# Side-chain edits in a minibinder against Cas6/Csy4

The target is the CRISPR-associated endoribonuclease Cas6/Csy4, subtype I-F/YPEST, from Selenomonas.

Target sequence: MFSQMIIIKPGTGISANVIISEDIFPVLHRLFVNHGKKFGITFPAYTFDKKGILGNIIEVLCEDKEALAELRLEEVLAPIKDYVKVKREIAATDDYMLFKRVRGENQFETTKRRMEKRGHTELGRPLAMHIRKKNQQVFCHAYIMVKSASTGKAYNIFVAPADVKHGNFSAYGLVLRGEEHA

Starting binder sequence: SVEENLKRMEEDIIAQAINLINSIISLIEKGPLTETEIRHIKKGIESIKLQYDKLMFSIKVYKAEQ

The predicted pose of the binder on its target:
Amino acid sequence: MFSQMIIIKPGTGISANVIISEDIFPVLHRLFVNHGKKFGITFPAYTFDKKGILGNIIEVLCEDKEALAELRLEEVLAPIKDYVKVKREIAATDDYMLFKRVRGENQFETTKRRMEKRGHTELGRPLAMHIRKKNQQVFCHAYIMVKSASTGKAYNIFVAPADVKHGNFSAYGLVLRGEEHA
Amino acid sequence: SVEENLKRMEEDIIAQAINLINSIISLIEKGPLTETEIRHIKKGIESIKLQYDKLMFSIKVYKAEQ
């Protein structure tokens, strides 16, 4: 496994999560779409103390050293060099961590939309208990804010560490849900 | 508890809003905002709004459960 770190510089006055969401993640997603689904994203500065925080480091992973080099991350991110430093490609240490998408948030938003579409202003207790049980943990996870290409609407992708060190990646660089069970 | 988690979400949103305001003040004190800084501020506001909308719906769900 090979890695390349993108470090957000201190003292910008703007949160790391905003720079990740606005400047870094959209570029990485485009690269992964164009170069294939063989790259992972991880967050070495990730912390969890009742709420997940991504931190100021984004690490791009690939088993193929040449494929990682072909992304040309330093060149591609040069327009934002005032906000980030791109480190040299290195061999990843054995303690690297993969990230997965947390899907429970989609059930919450789907339920909210269904209620609004149906004109319901009141939520019955049995349905409320069901919704709470299904979605209660999602709000503590770290997130990346993205825009839908088709609708232009902003939404959050919630992410958490995966329990696996190997698997297939989505075009977001997140471990695909089925791979966690293999 | 659910109540504690909802209160924590509210406090986190308020803290993020205060931090964003303080960041804006610091940026303005250095001079006019750049286009990049304006874009980052707008993104931060969108993030806070999304979190607030989610909190409001979660409170509605919690009250209905009671």

All structures and binding outcomes described here are computational predictions, and none was measured in an assay.

## K54->N

Were the binder to take on K54->N, the predicted result would be a large improvement in binding. The starting design cannot be placed reliably on the target, whereas this mutant can. Its N54, on helix 2, rests against target F108 and F139 and hydrogen-bonds to target K112. A neutral amide can accept a hydrogen bond from that lysine, which plausibly makes it a better neighbour than a second lysine. The mutant becomes the reference, the best design so far, on which further edits are made.

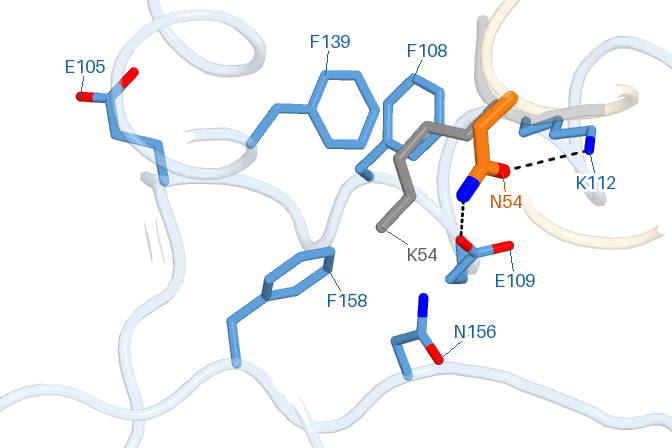
K54->N near target F108, K112 and F139, with the old side chain in gray, the new one in orange and target residues in blue. Each close-up shows one of several predicted models, with close polar atoms joined by dashes; the discussion ignores those that don't recur across predictions.

## E65->R

By the model's reckoning, the E65->R mutant is a far weaker binder than the reference. Binder E65, at the end of helix 2, forms a salt bridge with target R132, lies against M129 and makes a backbone hydrogen bond with R125. With arginine here, no dependable binding mode emerges, probably because an attraction to R132 has become a repulsion. E65 is retained.

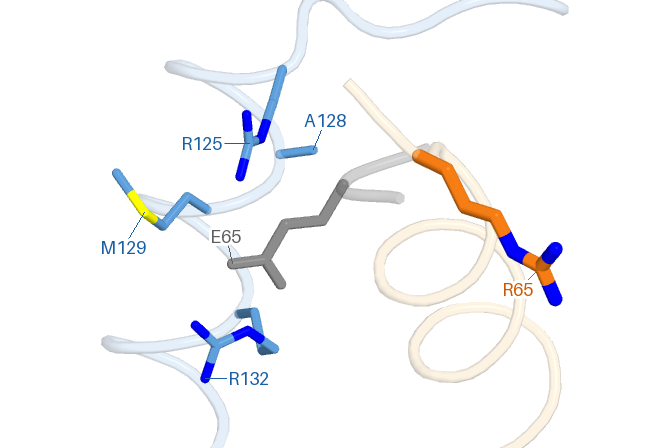
E65->R, superimposed on the reference pose, with target R125, M129 and R132.

## S47->N/N54->K

If S47->N/N54->K is made in helix 2, predicted binding goes down. Binder N47 keeps the serine's contact with target M145 and adds packing and a hydrogen bond with Y143. Binder K54 forms salt bridges with target E105 and E109 and meets F108, F139 and F158, but lacks the hydrogen bond to K112. The first mutant casts suspicion on the lysine despite these new contacts, although the asparagine's share is not isolated. Neither edit is kept.

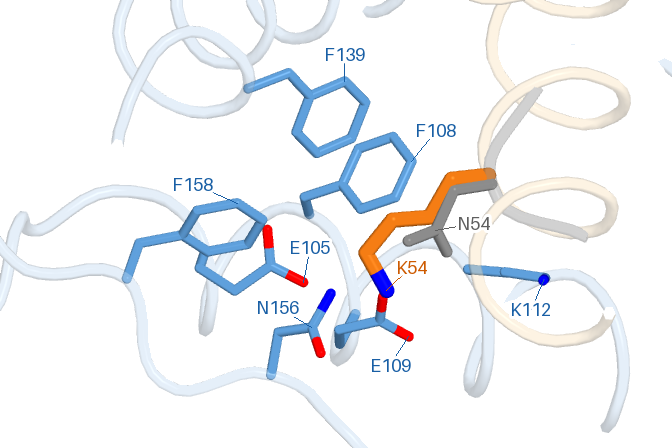
N54->K among target E105, F108, E109, K112, F139 and F158.

## Q51->F

For the Q51->F mutant, the prediction is this: it binds the target about as well as the reference. On helix 2, the glutamine's hydrogen bond to target Y143 gives way to packing of the ring against Y143 and N156. Elsewhere, binder D12 gains a salt bridge with target K51, and binder R39 packs against target E22. The gains appear only to balance the lost hydrogen bond, and Q51 stays.

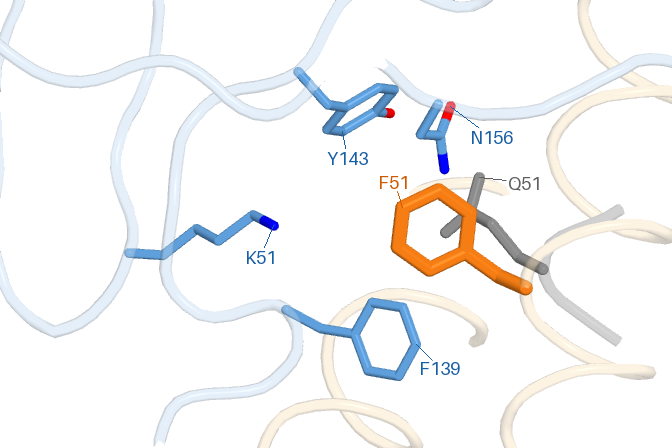
Q51->F beside target K51, F139, Y143 and N156.

## D53->Q

Under D53->Q, computed affinity for the target goes down. Both side chains at this helix 2 position only graze target K112, so the contacts do not explain the loss. Aspartate may offer that lysine a longer-range electrostatic attraction that neutral glutamine cannot. The reference keeps D53.

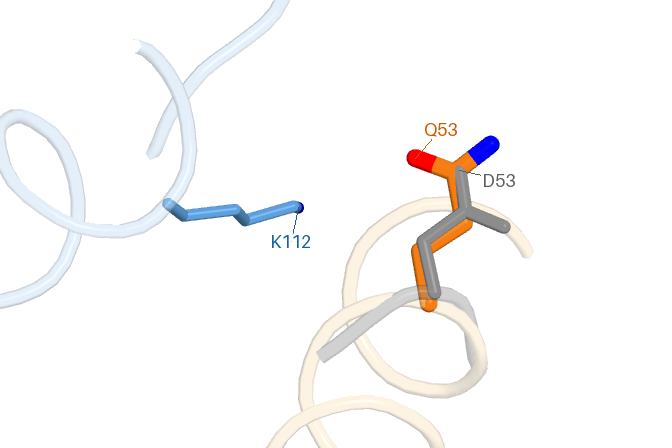
D53->Q next to target K112.

## F57->Q

Were the binder to adopt F57->Q, the expected result would be a large loss of binding. Binder F57, on helix 2, nestles against target F108, K112 and M115, and the mutant has no well-defined position on the target. An aromatic ring, a lysine's aliphatic stem and a methionine make a largely nonpolar surface, which a flexible, polar glutamine presumably covers poorly. The edit is discarded.

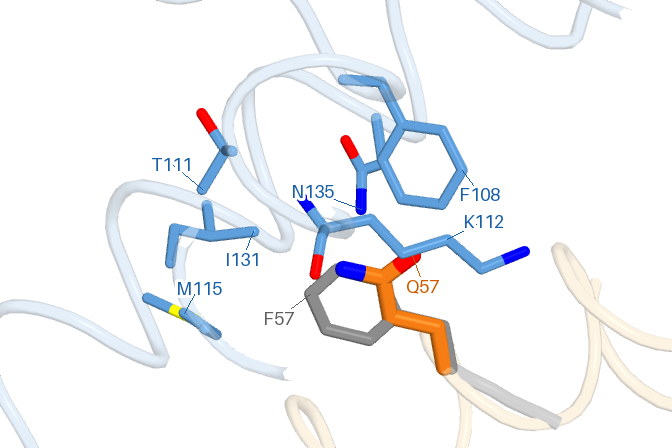
F57->Q, overlaid on the reference pose, with target F108, T111, K112 and M115.

## R39->I/A64->L

By the model's estimate, the R39->I/A64->L mutant is a much weaker binder than the reference. Toward opposite ends of helix 2, binder R39 forms salt bridges with target E22 and D23, and binder A64 sits against target L123. The mutant yields no trustworthy complex. Isoleucine cannot pair with the acids, and leucine may crowd a site that fits alanine, but either or both could be responsible. Both edits are set aside.

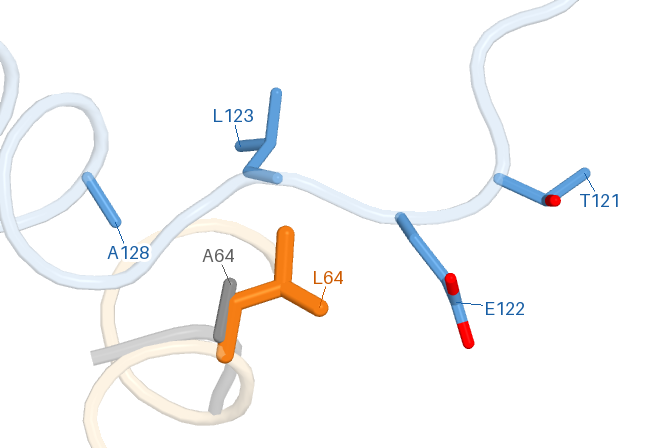
A64->L, placed on the reference pose, near target T121, E122, L123 and A128.

## S23->A

If S23->A is made in this binder, modelled binding goes up. On helix 1, S23 hydrogen-bonds to the backbone of target G13, whereas A23 simply packs against that loop residue. Alanine favours a helix and has no hydroxyl to strip of water, which may be worth more than the hydrogen bond. This mutant becomes the reference.

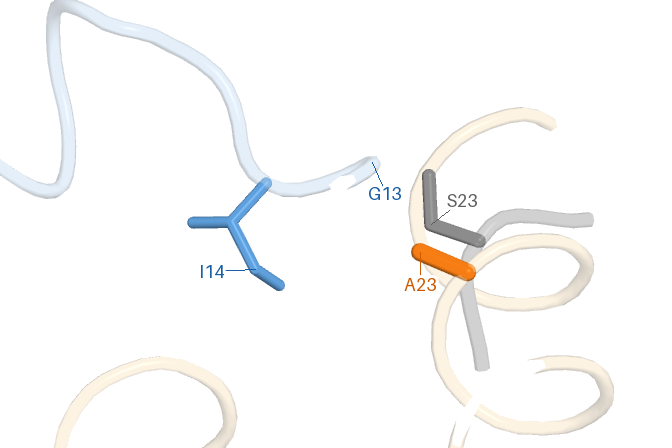
S23->A beside target G13 and I14.

## E46->G/K60->G

The E46->G/K60->G mutant fares as follows: it is predicted to bind far worse. In the reference, binder E46 lies against target M145 and A154, and binder K60 against target M115. The mutant cannot be positioned with any certainty. Two glycines remove this side-chain packing and probably also loosen helix 2, though their separate contributions are unknown. The reference is unchanged.

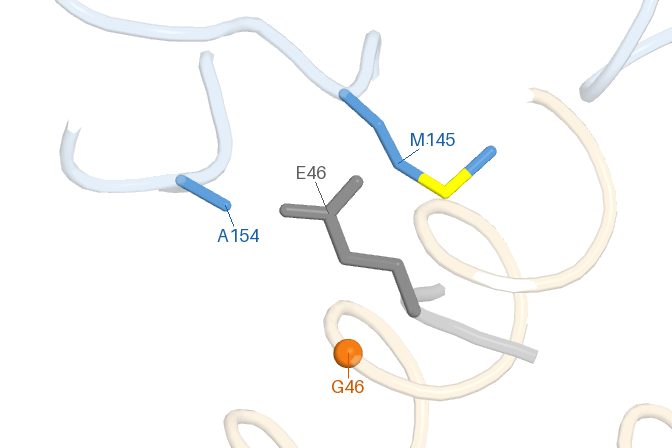
E46->G with target M145 and A154.

## G44->I

Under G44->I, predicted affinity falls sharply. Binder G44, on helix 2, makes only glancing contact with target V18, yet isoleucine here leaves no convincing bound arrangement. Sparse contact need not mean spare room: the helix may pass too close to its neighbours to admit a branched side chain. G44 is retained.

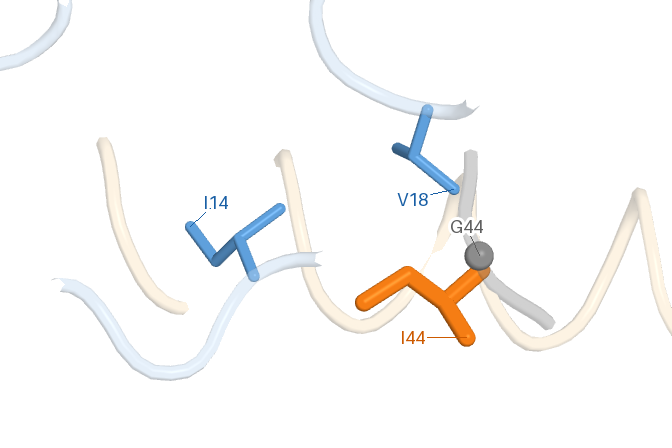
G44->I near target I14 and V18.

## N54->I

Were the binder to carry N54->I, the computed result would be a large loss of binding. Isoleucine still meets target F108 but cannot hydrogen-bond to K112. Other contacts shift too: binder L6 replaces M9 against target F139, binder Q51 packs against target Y143, and binder L50 leaves target A154. Since lysine and isoleucine both lack the bond to K112 and both fare worse, that bond is a likely source of asparagine's advantage. N54 stays.

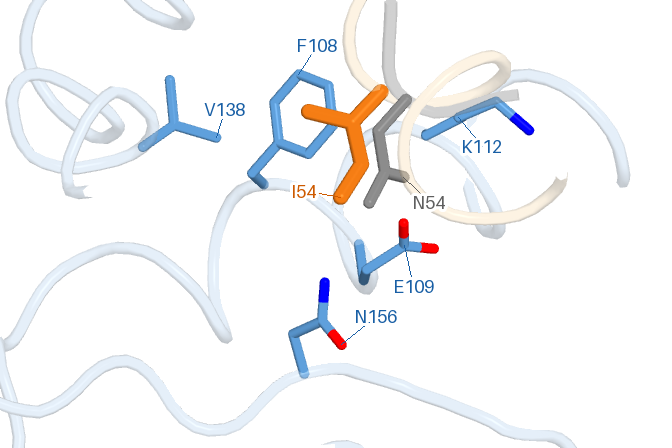
N54->I among target F108, E109 and K112.

## M9->R

By the model's reckoning, the M9->R mutant is a stronger binder than the reference. Both residues lean from helix 1 onto target F139, so the contacts offer no clear explanation. Arginine's long side chain may preserve the packing while presenting a more water-compatible tip. The edit is carried into the reference.

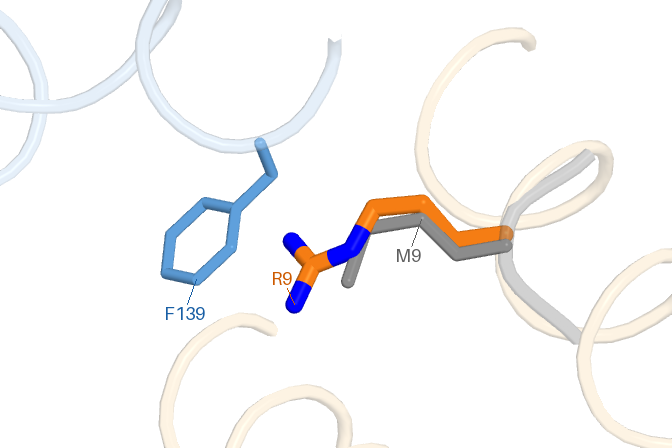
M9->R beside target F139.

## S47->L

If S47->L is made in this binder, predicted binding stays about the same. From helix 2, serine touches target M145, while leucine also reaches V18 and Y143. Binder D12, H40 and L50 gain contacts with target K51, V18 and N156, respectively, and binder E46 loses target A154. The site seems to tolerate a larger nonpolar group without rewarding it, and the reference keeps S47.

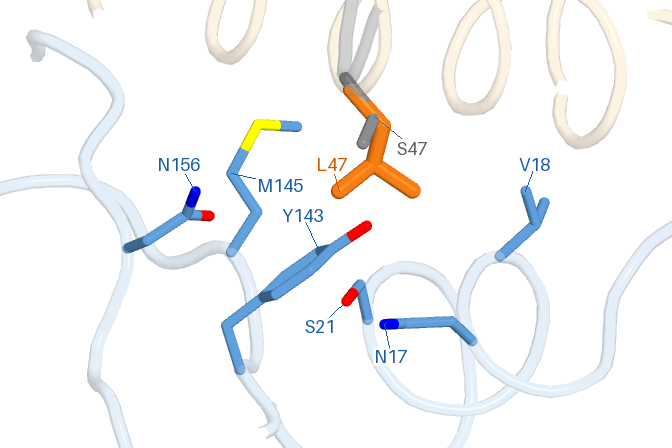
S47->L with target V18, Y143 and M145.

## R8->D/H40->Y

Under R8->D/H40->Y, modelled affinity goes up. On helix 1, R8 presses a positive charge close to target K50, whereas D8 only brushes that lysine, and binder D12 now contacts target K51. On helix 2, Y40 preserves the histidine's contacts with target I14, I19, E22 and Y83 and a hydrogen bond to D23, while adding packing against V18 and D23. Relief of repulsion and a fuller fit are both plausible, but neither edit is tested alone. Both enter the reference.

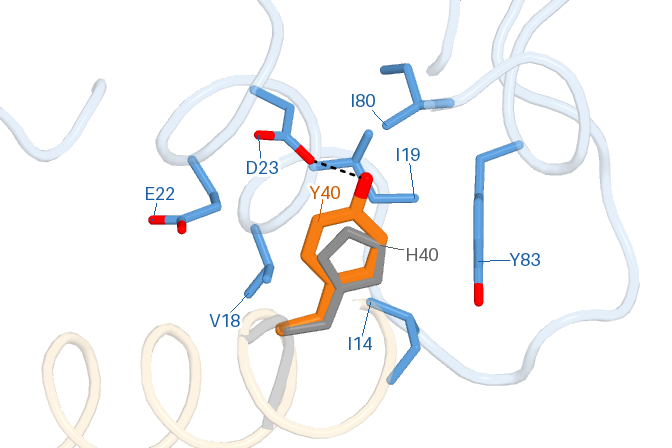
H40->Y among target I14, V18, I19, E22, D23 and Y83.

## L50->A

For the L50->A mutant, the prediction is that it binds the target less well. Binder L50, midway along helix 2, covers the target strand residues M145 and Y155. Alanine makes no lasting contact, and binder E46 also loses target A154. A methyl group is probably too short to reach this hydrophobic surface, and L50 is kept.

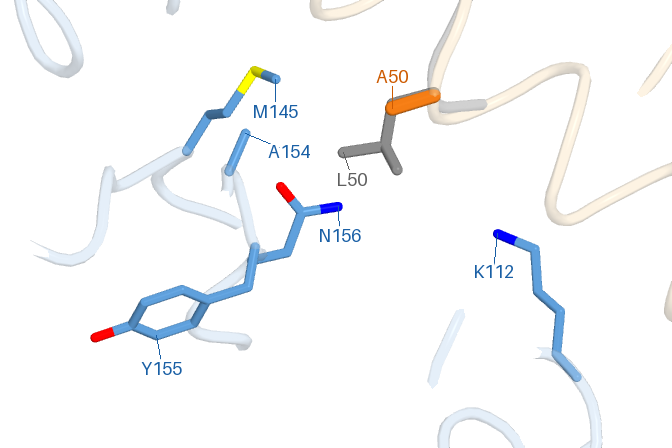
L50->A near target M145, A154 and Y155.

## K43->T

Were the binder to take on K43->T, the expected result would be little change in binding. On helix 2, K43 lies along target V18, S21, E22 and M145 and forms a salt bridge with E22. Threonine keeps V18 and E22, hydrogen-bonding to the latter. Meanwhile, binder E46 gains a salt bridge with target K147, binder Q51 packs against target Y143, and binder L27 loses target I14. These exchanges appear to cancel, and K43 remains.

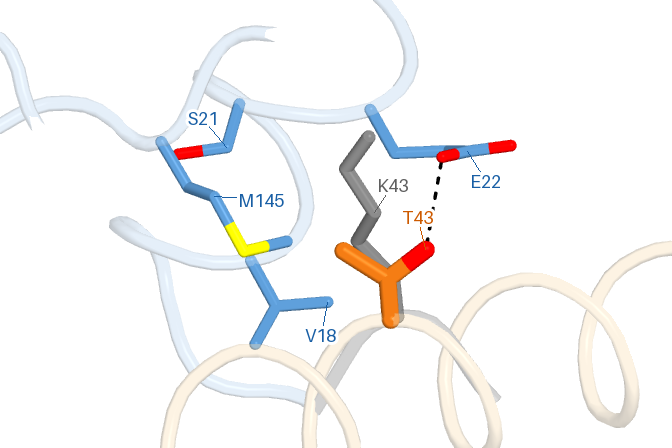
K43->T with target V18, S21, E22 and M145.

## The resulting design and the target's preferences

The best design of the series carries R8->D/M9->R/S23->A/H40->Y/K54->N. It has a confidently modelled interface and is predicted to bind far better than the starting design.

Final binder sequence: SVEENLKDREEDIIAQAINLINAIISLIEKGPLTETEIRYIKKGIESIKLQYDNLMFSIKVYKAEQ

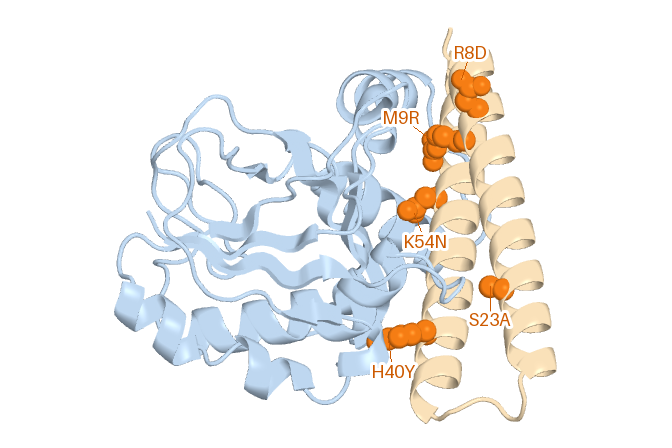
The whole final complex, with the target in pale blue, the binder in pale orange and side chains that differ from the start as orange spheres.

The predictions favour a binder whose second helix carries most of the interface, mixing nonpolar packing with well-placed polar groups. The clearest preferences are for asparagine at 54 to hydrogen-bond with target K112, phenylalanine at 57 against target F108 and M115, and glutamate at 65 opposite target R132. Leucine at 50, over target M145 and Y155, and aspartate at 53 are also favoured. Binder R39 and Y40 complement the target's E22 and D23 and the hydrophobic residues nearby, although the evidence for each comes from paired edits. On helix 1, the predictions prefer alanine at 23, arginine at 9 and, together with Y40, aspartate at 8 near target K50.

Binder positions 43, 47 and 51 accept threonine, leucine and phenylalanine, respectively, with little predicted effect, so additional contacts do not in themselves signal a better design. The changes to avoid, on these predictions, are a bulky residue at 44, lysine or isoleucine at 54, a polar replacement at 57, a positive charge at 65, truncation at 50, and the paired substitutions R39->I/A64->L and E46->G/K60->G.